# Substitutions in an antibody Fv directed at an archaeal Sm domain

The target is an Sm domain-containing protein from Candidatus Lokiarchaeota, possibly a single domain of it. Its site lies mostly on β-strands, where hydrophobic side chains sit among charged ones.

Target: MPPSHDPIATLGTSLGKQVIIKCKRHKTFTGILKSFNTHLNVLLEDVSYAFFERSTEEENAALIEKSENFDRIVLRGDSIVFIGLK

Starting Fv: VH: QVQLLESGGKLVKPGGSLRLSCAASGFTFSTYGMIWIRQAPGKGLEWISYINGSGSEIIYADSLMGRFTISRDNAKNSLYLQMNSLRTEDTAVYYCARGFPDVSDDSVMALGIEHWGQGTLVTVSS VL: DIVMTQSPLSLPVTPGEPASISCRSSQSLLNSFGLSSLEWYLQKPGQSPQLLIYLASVRFSGVPDRFSGSGSGTDFTLKISRVEAEDAGVYYCMQTLEYPYTFGGGTKVEIK

A model of the two together, with the target as the first chain:
């Protein structure tokens, strides 16, 4: 399968499949692709969201990976960097 | 396995008070907003109140503001509705529903109110 | 408040025939994501409501494909392509664009 260079082409071939969506600022969404529109707003189910926060309030504190889980979300298309199959 | 179970509904006289509870399980309660919705006998659905996961944001339907208080205890996975100055028009089945999760990212919109309790009947009558 | 108006109020249908339910909002339900914040619920007799459709047209998991939602902005339709006996109950639309969330008055679907 071709690499995920074209978000629309990836979305079209990935409906109903588990996808990994990398977003700006090192945010990652993993979930089942349910639907999308022409603005690349993406509907995901069974979602795992991974992101980073500083371990303390200090600016130079180490980043710690955090996660949140959702049953379903819409992810705004303008935040997406690339989409891949898991 | 999300489960929501309301309790506390009973017959009360006008002017009285009543506290409803909703026990939640099968999800991380503290990360989800919660909703009360009611339905008078033979009538449609009416949204009453919302409280976010942390309890920092509370919204009431305008017609009920001042008489009802929504609250939550995240340590007990419980949602509450304190109802004061009850009137006969408050007679209804009261549903607890799981609202939207608190999201940490403005690029995300959580969707759908898919988990409702079975309801608890409040009757306000002389 | 956003007013939601449903029609018809009562809809008797013969099993196997299509059904169509209308919902109109007093203002556009288009949200900042460019999607309509409109949901459809079915309340079967003696049960709590169950979600059928969200974002005006997306079927909730496990909902049969005979149910479809359409519309955008202020005018929305729920269609059942071939009504079955289990589809009897009261259908509600609901907007989730802004508080207070508001429901339509309901459409009672009865099997003849």
């Amino acid at each position: 399968m071709p690499p995920s260079h074209d978000p629309i082409a990836t979305l079209g071939t990935s409906l109903g499949k588990q996808v990994i969506i990398k977003c700006k600022r090192h945010k990652t969404f993993t979930g089942i692709l349910k639907s999308f529109n022409t603005h690349l707003n993406v509907l995901l189910e069974d979602v795992s969201y991974a992101f980073f926060e500083r371990s303390t309030e200090e600016e130079n504190a180490a980043l710690i990976e955090k996660s949140e889980n959702f049953d379903r979300i819409v992810l705004r298309g303008d935040s997406i960097v690339f989409i891949g199959l898991k | 396995q999300v489960q929501l179970l309301e309790s506390g509904g009973k017959l009360v006289k006008p002017g009285g008070s009543l506290r409803l509870s909703c026990a939640a399980s099968g999800f991380t309660f503290s990360t989800y907003g919660m909703i009360w919705i009611r339905q008078a006998p033979g009538k449609g659905l009416e949204w009453i109140s919302y409280i976010n996961g942390s309890g920092s944001e509370i919204i009431y339907a305008d017609s009920l503001m001042g008489r009802f208080t929504i609250s939550r205890d995240n340590a007990k996975n419980s949602l509450y509705l304190q109802m004061n100055s009850l009137r006969t028009e408050d007679t209804a089945v009261y549903y607890c529903a799981r609202g939207f999760p608190d999201v940490s990212d403005d690029s995300v919109m959580a969707l759908g109110i898919e988990h409702w309790g079975q309801g608890t009947l409040v009757t306000v009558s002389s | 408040d956003i007013v939601m108006t449903q029609s018809p109020l009562s809809l008797p249908v013969t099993p196997g025939e299509p059904a169509s339910i209308s919902c109109r909002s007093s203002q556009s339900l288009l949200n900042s994501f460019g999607l309509s914040s409109l949901e459809w619920y079915l309340q079967k007799p003696g049960q709590s409501p169950q979600l059928l459709i969200y974002l005006a047209s997306v079927r909730f998991s496990g909902v049969p494909d005979r149910f479809s939602g359409s519309g955008s902005g202020t005018d929305f339709t729920l269609k059942i392509s071939r009504v079955e006996a289990e589809d009897a109950g009261v259908y509600y639309c609901m907007q989730t664009l802004e508080y207070p969330y508001t429901f339509g008055g309901g459409t009672k679907v009865e099997i003849k």

All structures and binding outcomes here are computed predictions, not measurements. Numbering is sequential along each chain; antibody residues are marked heavy or light, and unmarked residues belong to the target.

Initially, CDR-H3 lies against Phe29, Phe70, Ile73 and Val74 and forms salt bridges with Lys27, Asp71 and Arg72. The light chain covers Leu43 and also meets Arg72 and Val74.

## Mutant 1

Phenylalanine in place of heavy Tyr32, serine in place of heavy Pro101, and tyrosines in place of heavy Leu111 and light Leu55 are predicted to make the binder far worse at holding the target. No reliable complex emerges. Heavy Pro101 normally rests on Phe70, and heavy Leu111 on Arg72 and Val74; either fit may be disturbed.

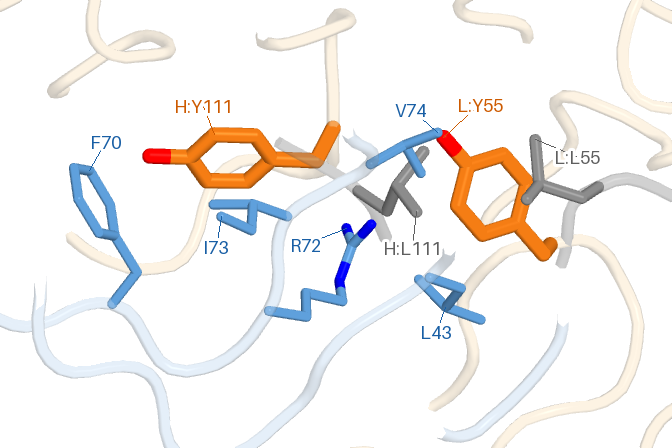
Tyrosines in place of heavy Leu111 and light Leu55 near Leu43, Arg72 and Val74, with old side chains gray, new ones orange and target residues blue. Dashes in these pictures mark polar contacts in a single prediction; the description keeps to bonds found in a majority of the models.

## Mutant 2

With valine in place of heavy Asp106, isoleucine for heavy Val108, arginine for heavy Glu114 and alanine for light Leu35, predicted affinity is greatly reduced. The binding geometry is uncertain, but reversing the charge of heavy Glu114 plausibly turns its salt bridge with Arg72 into repulsion.

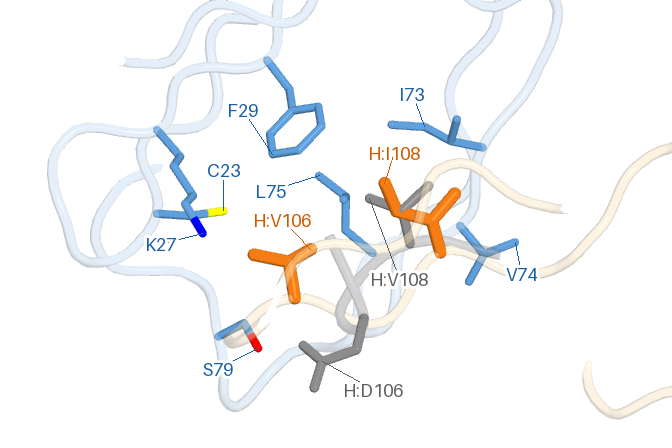
Isoleucine for heavy Val108 and valine for heavy Asp106, with Lys27, Phe29 and Ile73.

## Mutant 3

Glutamine in place of heavy Asp102, tryptophan for heavy Asp106 and phenylalanine for heavy Leu111 are computed to be strongly destabilizing for binding. The Fv has no convincing placement. Of the original residues, only the leucine makes substantial contact, with Arg72 and Val74, where a rigid ring may fit poorly.

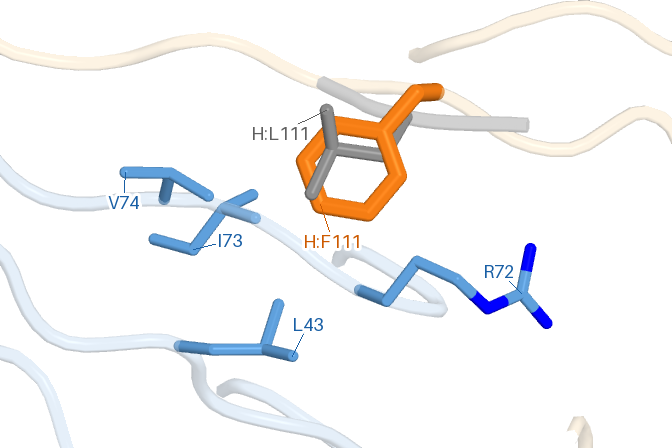
Phenylalanine for heavy Leu111, with Leu43, Arg72 and Val74.

## Mutant 4

According to the prediction, aspartate in place of heavy Val103, tyrosine for heavy Ser107 and leucine for light Phe60 make the binder better at holding the target. The serine's hydrogen bonds to Arg76 and Ser79 give way to tyrosine packing against Phe29, Ile73 and Leu75, while heavy Asp106 takes over those bonds.

Covering this hydrophobic patch probably outweighs the losses, which include the valine's contact with Phe70 and the salt bridge from heavy Asp105 to Lys27. Light Leu60 still meets Arg72. All three substitutions enter the working design.

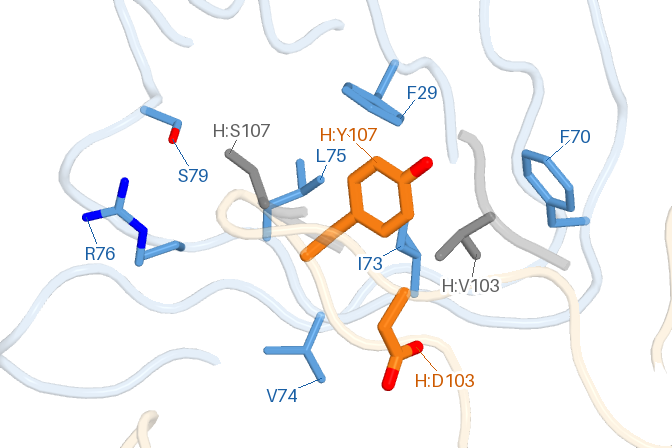
Tyrosine for heavy Ser107 and aspartate for heavy Val103, with Phe29, Phe70, Ile73 and Leu75.

## Mutant 5

With phenylalanine in place of heavy Asp106, valine for heavy Met109 and tyrosine for light Phe33, modelled affinity falls sharply, leaving no dependable structure. The aspartate pairs with Arg25, Lys27 and Arg76, which phenylalanine cannot do. Shortening the methionine may also loosen packing against Phe70 and Ile73.

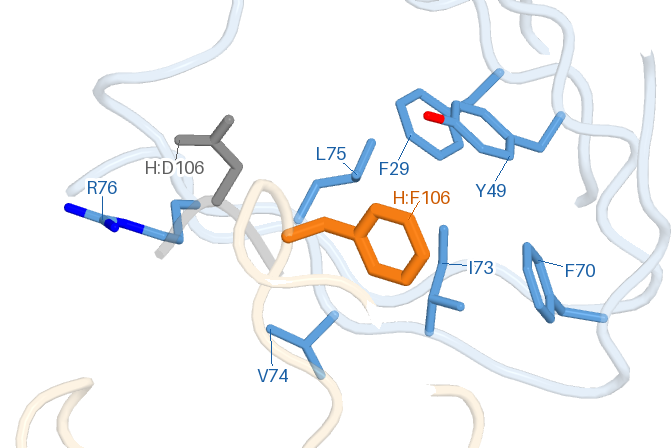
Phenylalanine for heavy Asp106, with Phe29, Tyr49 and Arg76.

## Mutant 6

Methionine in place of light Phe33 and lysines in place of light Leu55 and light Arg59 are predicted to stabilize binding. Methionine keeps the packing against Asn41, Val74 and Arg76, while its backbone hydrogen bond moves from Asn41 to Asn37. Light Lys55 finds no lasting partner, and light Lys59 retains a backbone bond to Lys34.

The benefit may be indirect: heavy Tyr107 now also reaches Tyr49 and Phe70, and heavy Val108 rests on Val74, although heavy Leu111 withdraws from Arg72 and Ile73. This becomes the working design.

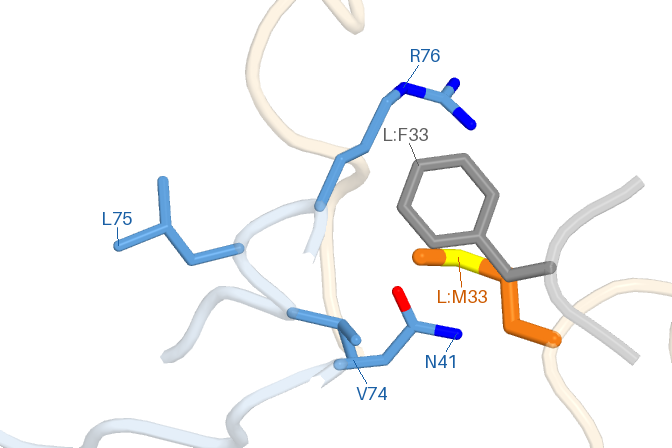
Methionine for light Phe33, with Asn41, Val74 and Arg76.

## Mutant 7

Glutamate in place of heavy Asp105, tryptophan for heavy Met109 and glutamine for heavy Gly112 are expected to weaken the binder's hold. Glutamate gains salt bridges to Arg25 and Lys27, and tryptophan still covers Phe70 and Ile73. However, the backbone bonds from heavy Gly112 and heavy Ala110 to Arg72 are lost, as is some packing against Tyr49 and Phe70. The added bulk may distort the loop.

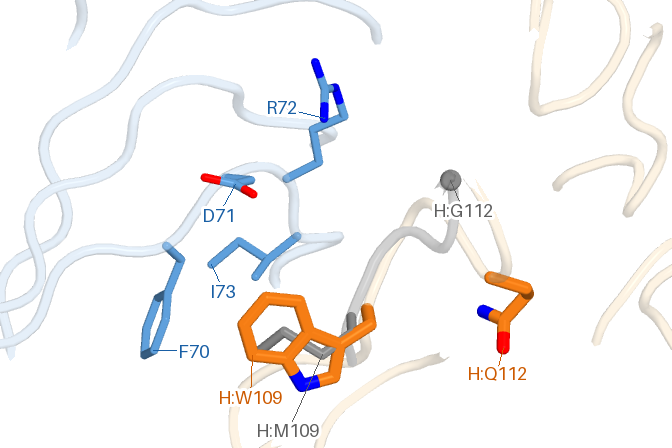
Tryptophan for heavy Met109 and glutamine for heavy Gly112, with Phe70, Arg72 and Ile73.

## Mutant 8

With arginine in place of heavy Ser104, isoleucine for heavy Leu111 and glutamine for light Tyr54, computed affinity is much lower, and the complex is unresolved. The two heavy residues only graze the target beforehand. Suspicion therefore falls on losing the framework tyrosine, which lies across Leu43, Glu45 and Arg72 and hydrogen-bonds to Glu45.

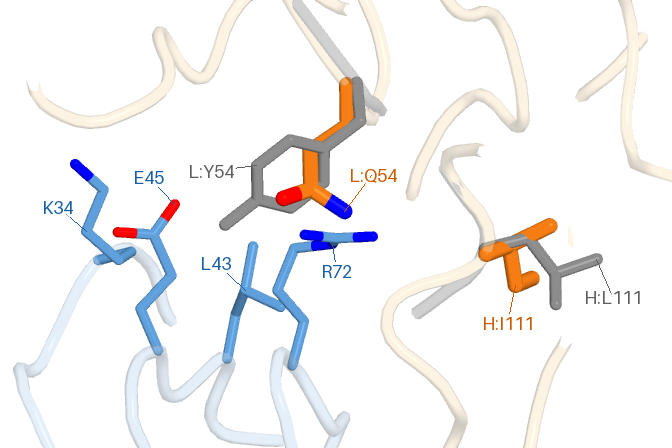
Glutamine for light Tyr54 and isoleucine for heavy Leu111, overlaid on the earlier pose with Leu43, Glu45 and Arg72.

## Mutant 9

Serine in place of heavy Tyr107, phenylalanine for light Met33 and arginine for light Lys59 are predicted to destabilize binding severely. No trustworthy arrangement remains. Both restored light residues are tolerated in mutant 4, so the likelier cause is removal of the tyrosine ring from its hydrophobic patch.

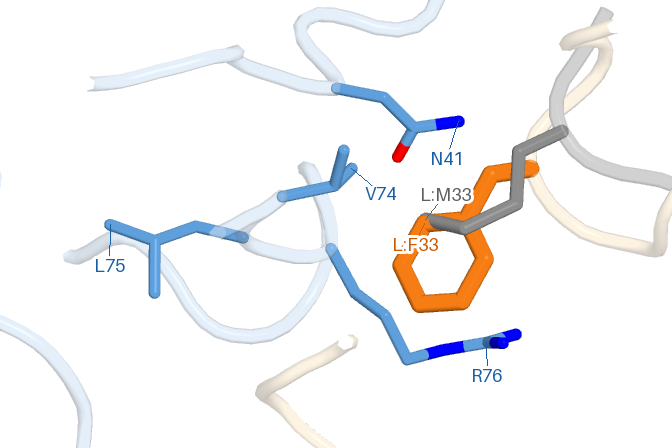
Phenylalanine for light Met33, with Asn41, Val74 and Arg76.

## Mutant 10

In the model, serine in place of heavy Tyr107, glycine for heavy Ala110 and phenylalanine for light Met33 leave a far poorer hold on the target, with no clear binding mode. Besides the missing tyrosine ring, flexible glycine may loosen the backbone pairing that the alanine makes with Arg72.

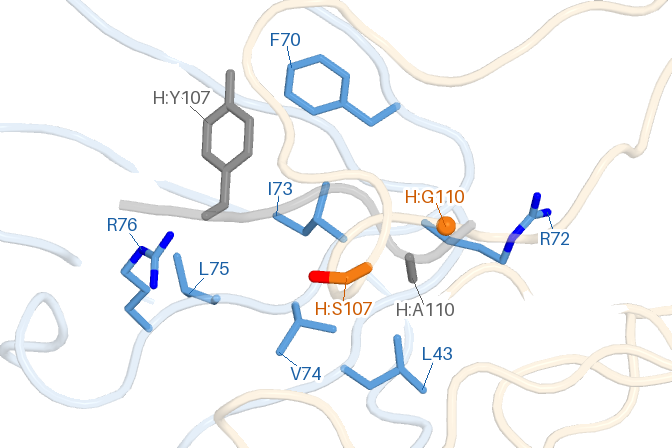
Serine for heavy Tyr107 and glycine for heavy Ala110, overlaid on the earlier pose with Phe70, Arg72 and Ile73.

## Mutant 11

With isoleucine in place of heavy Val108, valine for heavy Met109 and phenylalanine for light Met33, predicted affinity is reduced. Each position keeps its partners, but heavy Ala110 loses its hydrogen bonds and packing with Arg72, which heavy Leu111 engages instead. This rearrangement appears less favorable.

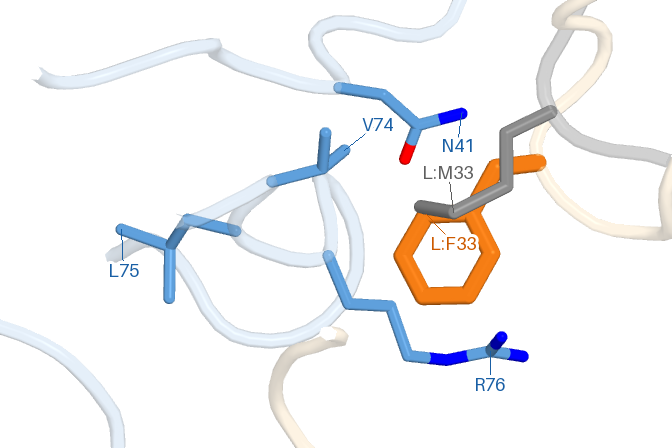
Phenylalanine for light Met33, beside Asn41, Val74 and Arg76.

## Mutant 12

Threonines in place of heavy Asp105 and heavy Tyr107, with aspartate for light Ser61, are computed to be highly destabilizing for binding. The Fv cannot be placed reliably. Threonine is probably too small to span the tyrosine's patch, and aspartate would set a negative charge beside Glu45, the serine's hydrogen-bond partner.

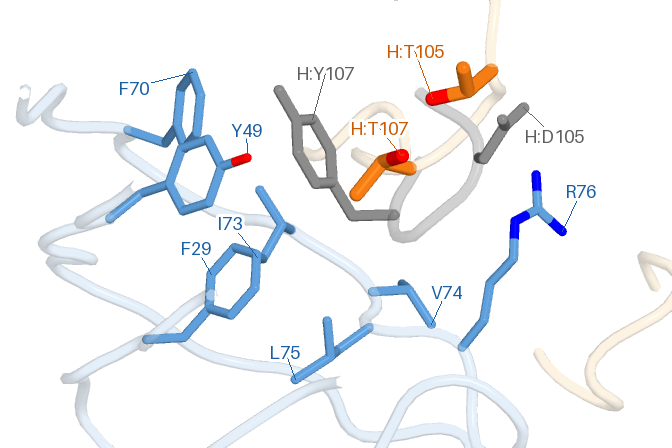
Threonines for heavy Tyr107 and heavy Asp105, overlaid on the earlier pose with Phe29, Tyr49 and Arg76.

## Mutant 13

Threonine in place of heavy Ser104, serine for heavy Ala110, and phenylalanines for light Met33 and light Tyr99 give a much weaker predicted hold and no settled complex. The main contacts at stake are the alanine's with Arg72 and Ile73 and the methionine's around Val74. They do not readily explain so large a loss from modest changes.

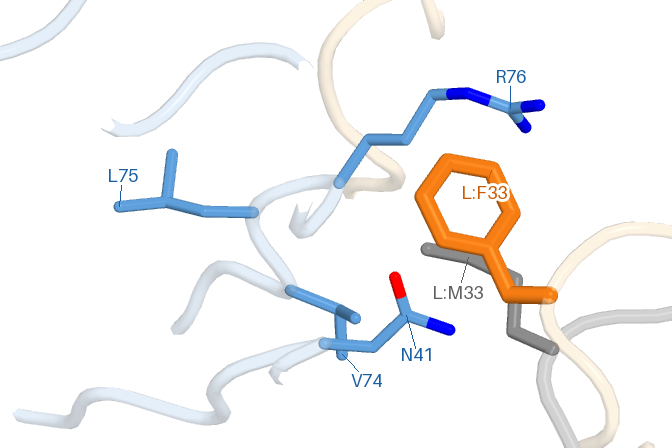
Phenylalanine for light Met33, shown with Asn41, Val74 and Arg76.

## Mutant 14

With leucine in place of heavy Phe100, tyrosine for heavy Pro101 and threonine for light Leu60, expected affinity drops steeply, and the docking is uncertain. Of the three original residues, only the proline presses against the target, at Phe70. Its constrained backbone may also help shape CDR-H3.

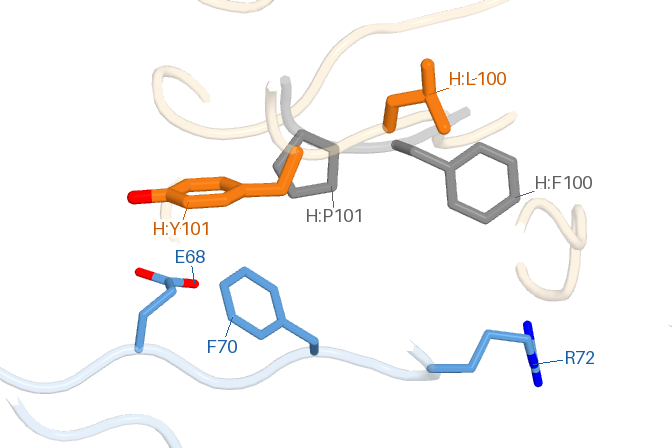
Tyrosine for heavy Pro101 and leucine for heavy Phe100, with Glu68, Phe70 and Arg72.

## Mutant 15

Histidine in place of heavy Leu111, phenylalanine for heavy Ile113, tyrosine for light Met33 and leucine for light Lys55 are predicted to stabilize binding. Both heavy positions still only brush Arg72. Light Tyr33 keeps Asn41 and Val74 but gives up Asn37 and Arg76.

Unlike the lysine, light Leu55 packs against Leu43. Light Ser61 adds hydrogen bonds to Lys34 and Glu45, and heavy Glu114 settles against Arg72. A closer light-chain fit may explain the gain, though no substitution is isolated. All four join the working design.

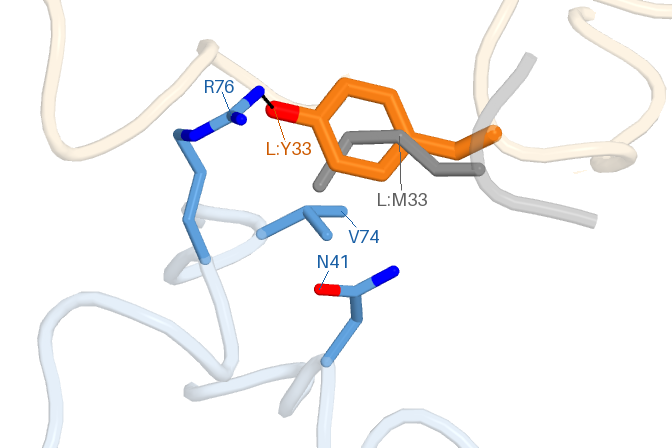
Tyrosine for light Met33, with Asn41, Val74 and Arg76.

## Mutant 16

According to the prediction, phenylalanine in place of heavy Asp106, serine for heavy Ala110, and alanines for light Leu35 and light Leu60 make the binder far worse at holding the target. The Fv shifts, and the phenylalanine occupies the patch previously held by heavy Tyr107. The aspartate's salt bridges to Arg25 and Lys27 disappear, as do the bonds from heavy Ala110 to Arg72 and heavy Arg98 to Asp71. Neither new alanine makes steady contact, and fresh CDR-H1 contacts apparently fail to compensate.

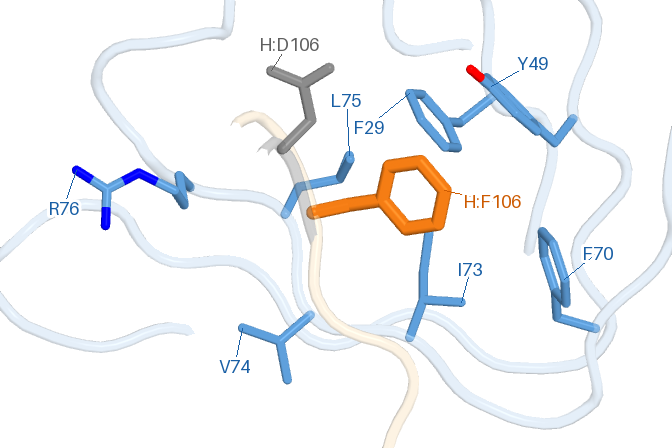
Phenylalanine for heavy Asp106, with Phe29, Tyr49, Phe70 and Leu75.

## Mutant 17

With arginine in place of heavy Phe100, asparagine for heavy Asp105, alanine for heavy Glu114 and tryptophan for light Tyr54, modelled affinity is greatly reduced. No credible complex results. Arg72 would lose its glutamate partner and gain a positive neighbor, while tryptophan may not reproduce the tyrosine's bond to Glu45.

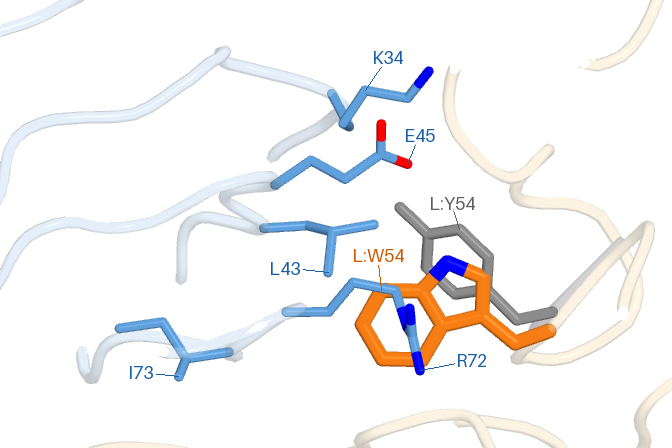
Tryptophan for light Tyr54, overlaid on the earlier pose with Leu43, Glu45 and Arg72.

## Mutant 18

Threonine in place of heavy Tyr32, phenylalanine for heavy His111 and tryptophan for heavy Gly112 are computed to destabilize binding strongly, leaving the interface undefined. The glycine's backbone bonds to Arg72, where there may be little room for tryptophan. The tyrosine's hydrogen bond to the Asn69 backbone is probably lost too.

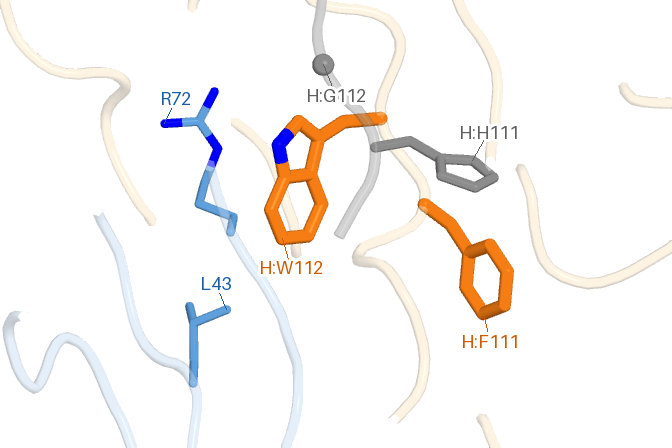
Tryptophan for heavy Gly112 and phenylalanine for heavy His111, with Leu43 and Arg72.

## What the target favors

Mutant 15, which builds on mutants 4 and 6, is the best design overall, with a confidently modelled interface and far better predicted binding than the starting Fv.

Final Fv: VH: QVQLLESGGKLVKPGGSLRLSCAASGFTFSTYGMIWIRQAPGKGLEWISYINGSGSEIIYADSLMGRFTISRDNAKNSLYLQMNSLRTEDTAVYYCARGFPDDSDDYVMAHGFEHWGQGTLVTVSS VL: DIVMTQSPLSLPVTPGEPASISCRSSQSLLNSYGLSSLEWYLQKPGQSPQLLIYLASVKLSGVPDRFSGSGSGTDFTLKISRVEAEDAGVYYCMQTLEYPYTFGGGTKVEIK

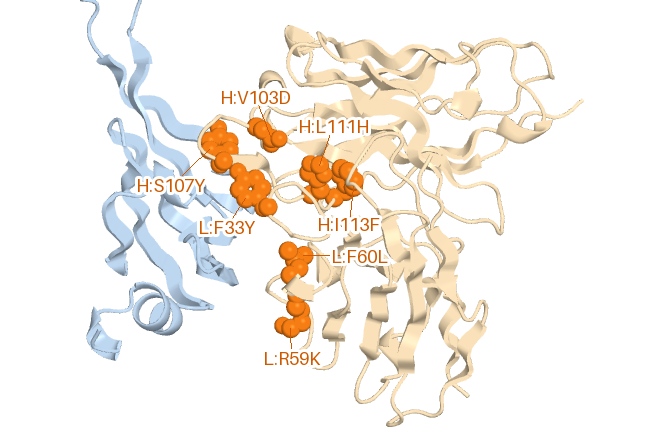
The final complex, with the target pale blue, the binder pale orange and side chains that differ from the start as orange spheres.

Because substitutions always come in groups, individual preferences are inferred. The predictions favor a CDR-H3 that pairs with the target's backbone, through heavy Asp106, Val108 and Ala110 opposite the target's Arg76, Val74 and Arg72. They favor an aromatic ring at heavy 107 for the patch of Phe29, Tyr49, Phe70, Ile73 and Leu75, supported by heavy Pro101 and heavy Met109. Complementary charges surround this core: heavy Asp106 faces Arg25 and Lys27, heavy Glu114 faces Arg72, and heavy Arg98 faces Asp71.

On the light chain, they favor tyrosine at 54, hydrophobic residues at 55 and 58 against the target's Leu43, and a neutral hydrogen-bonding residue at 61. Phenylalanine, methionine and tyrosine at light 33 can each cover Val74, with results that depend on the accompanying changes.

The predictions argue against shrinking heavy Tyr107, making heavy Asp106 hydrophobic, replacing heavy Pro101 or heavy Ala110, enlarging heavy Gly112, or removing the negative charge beside Arg72.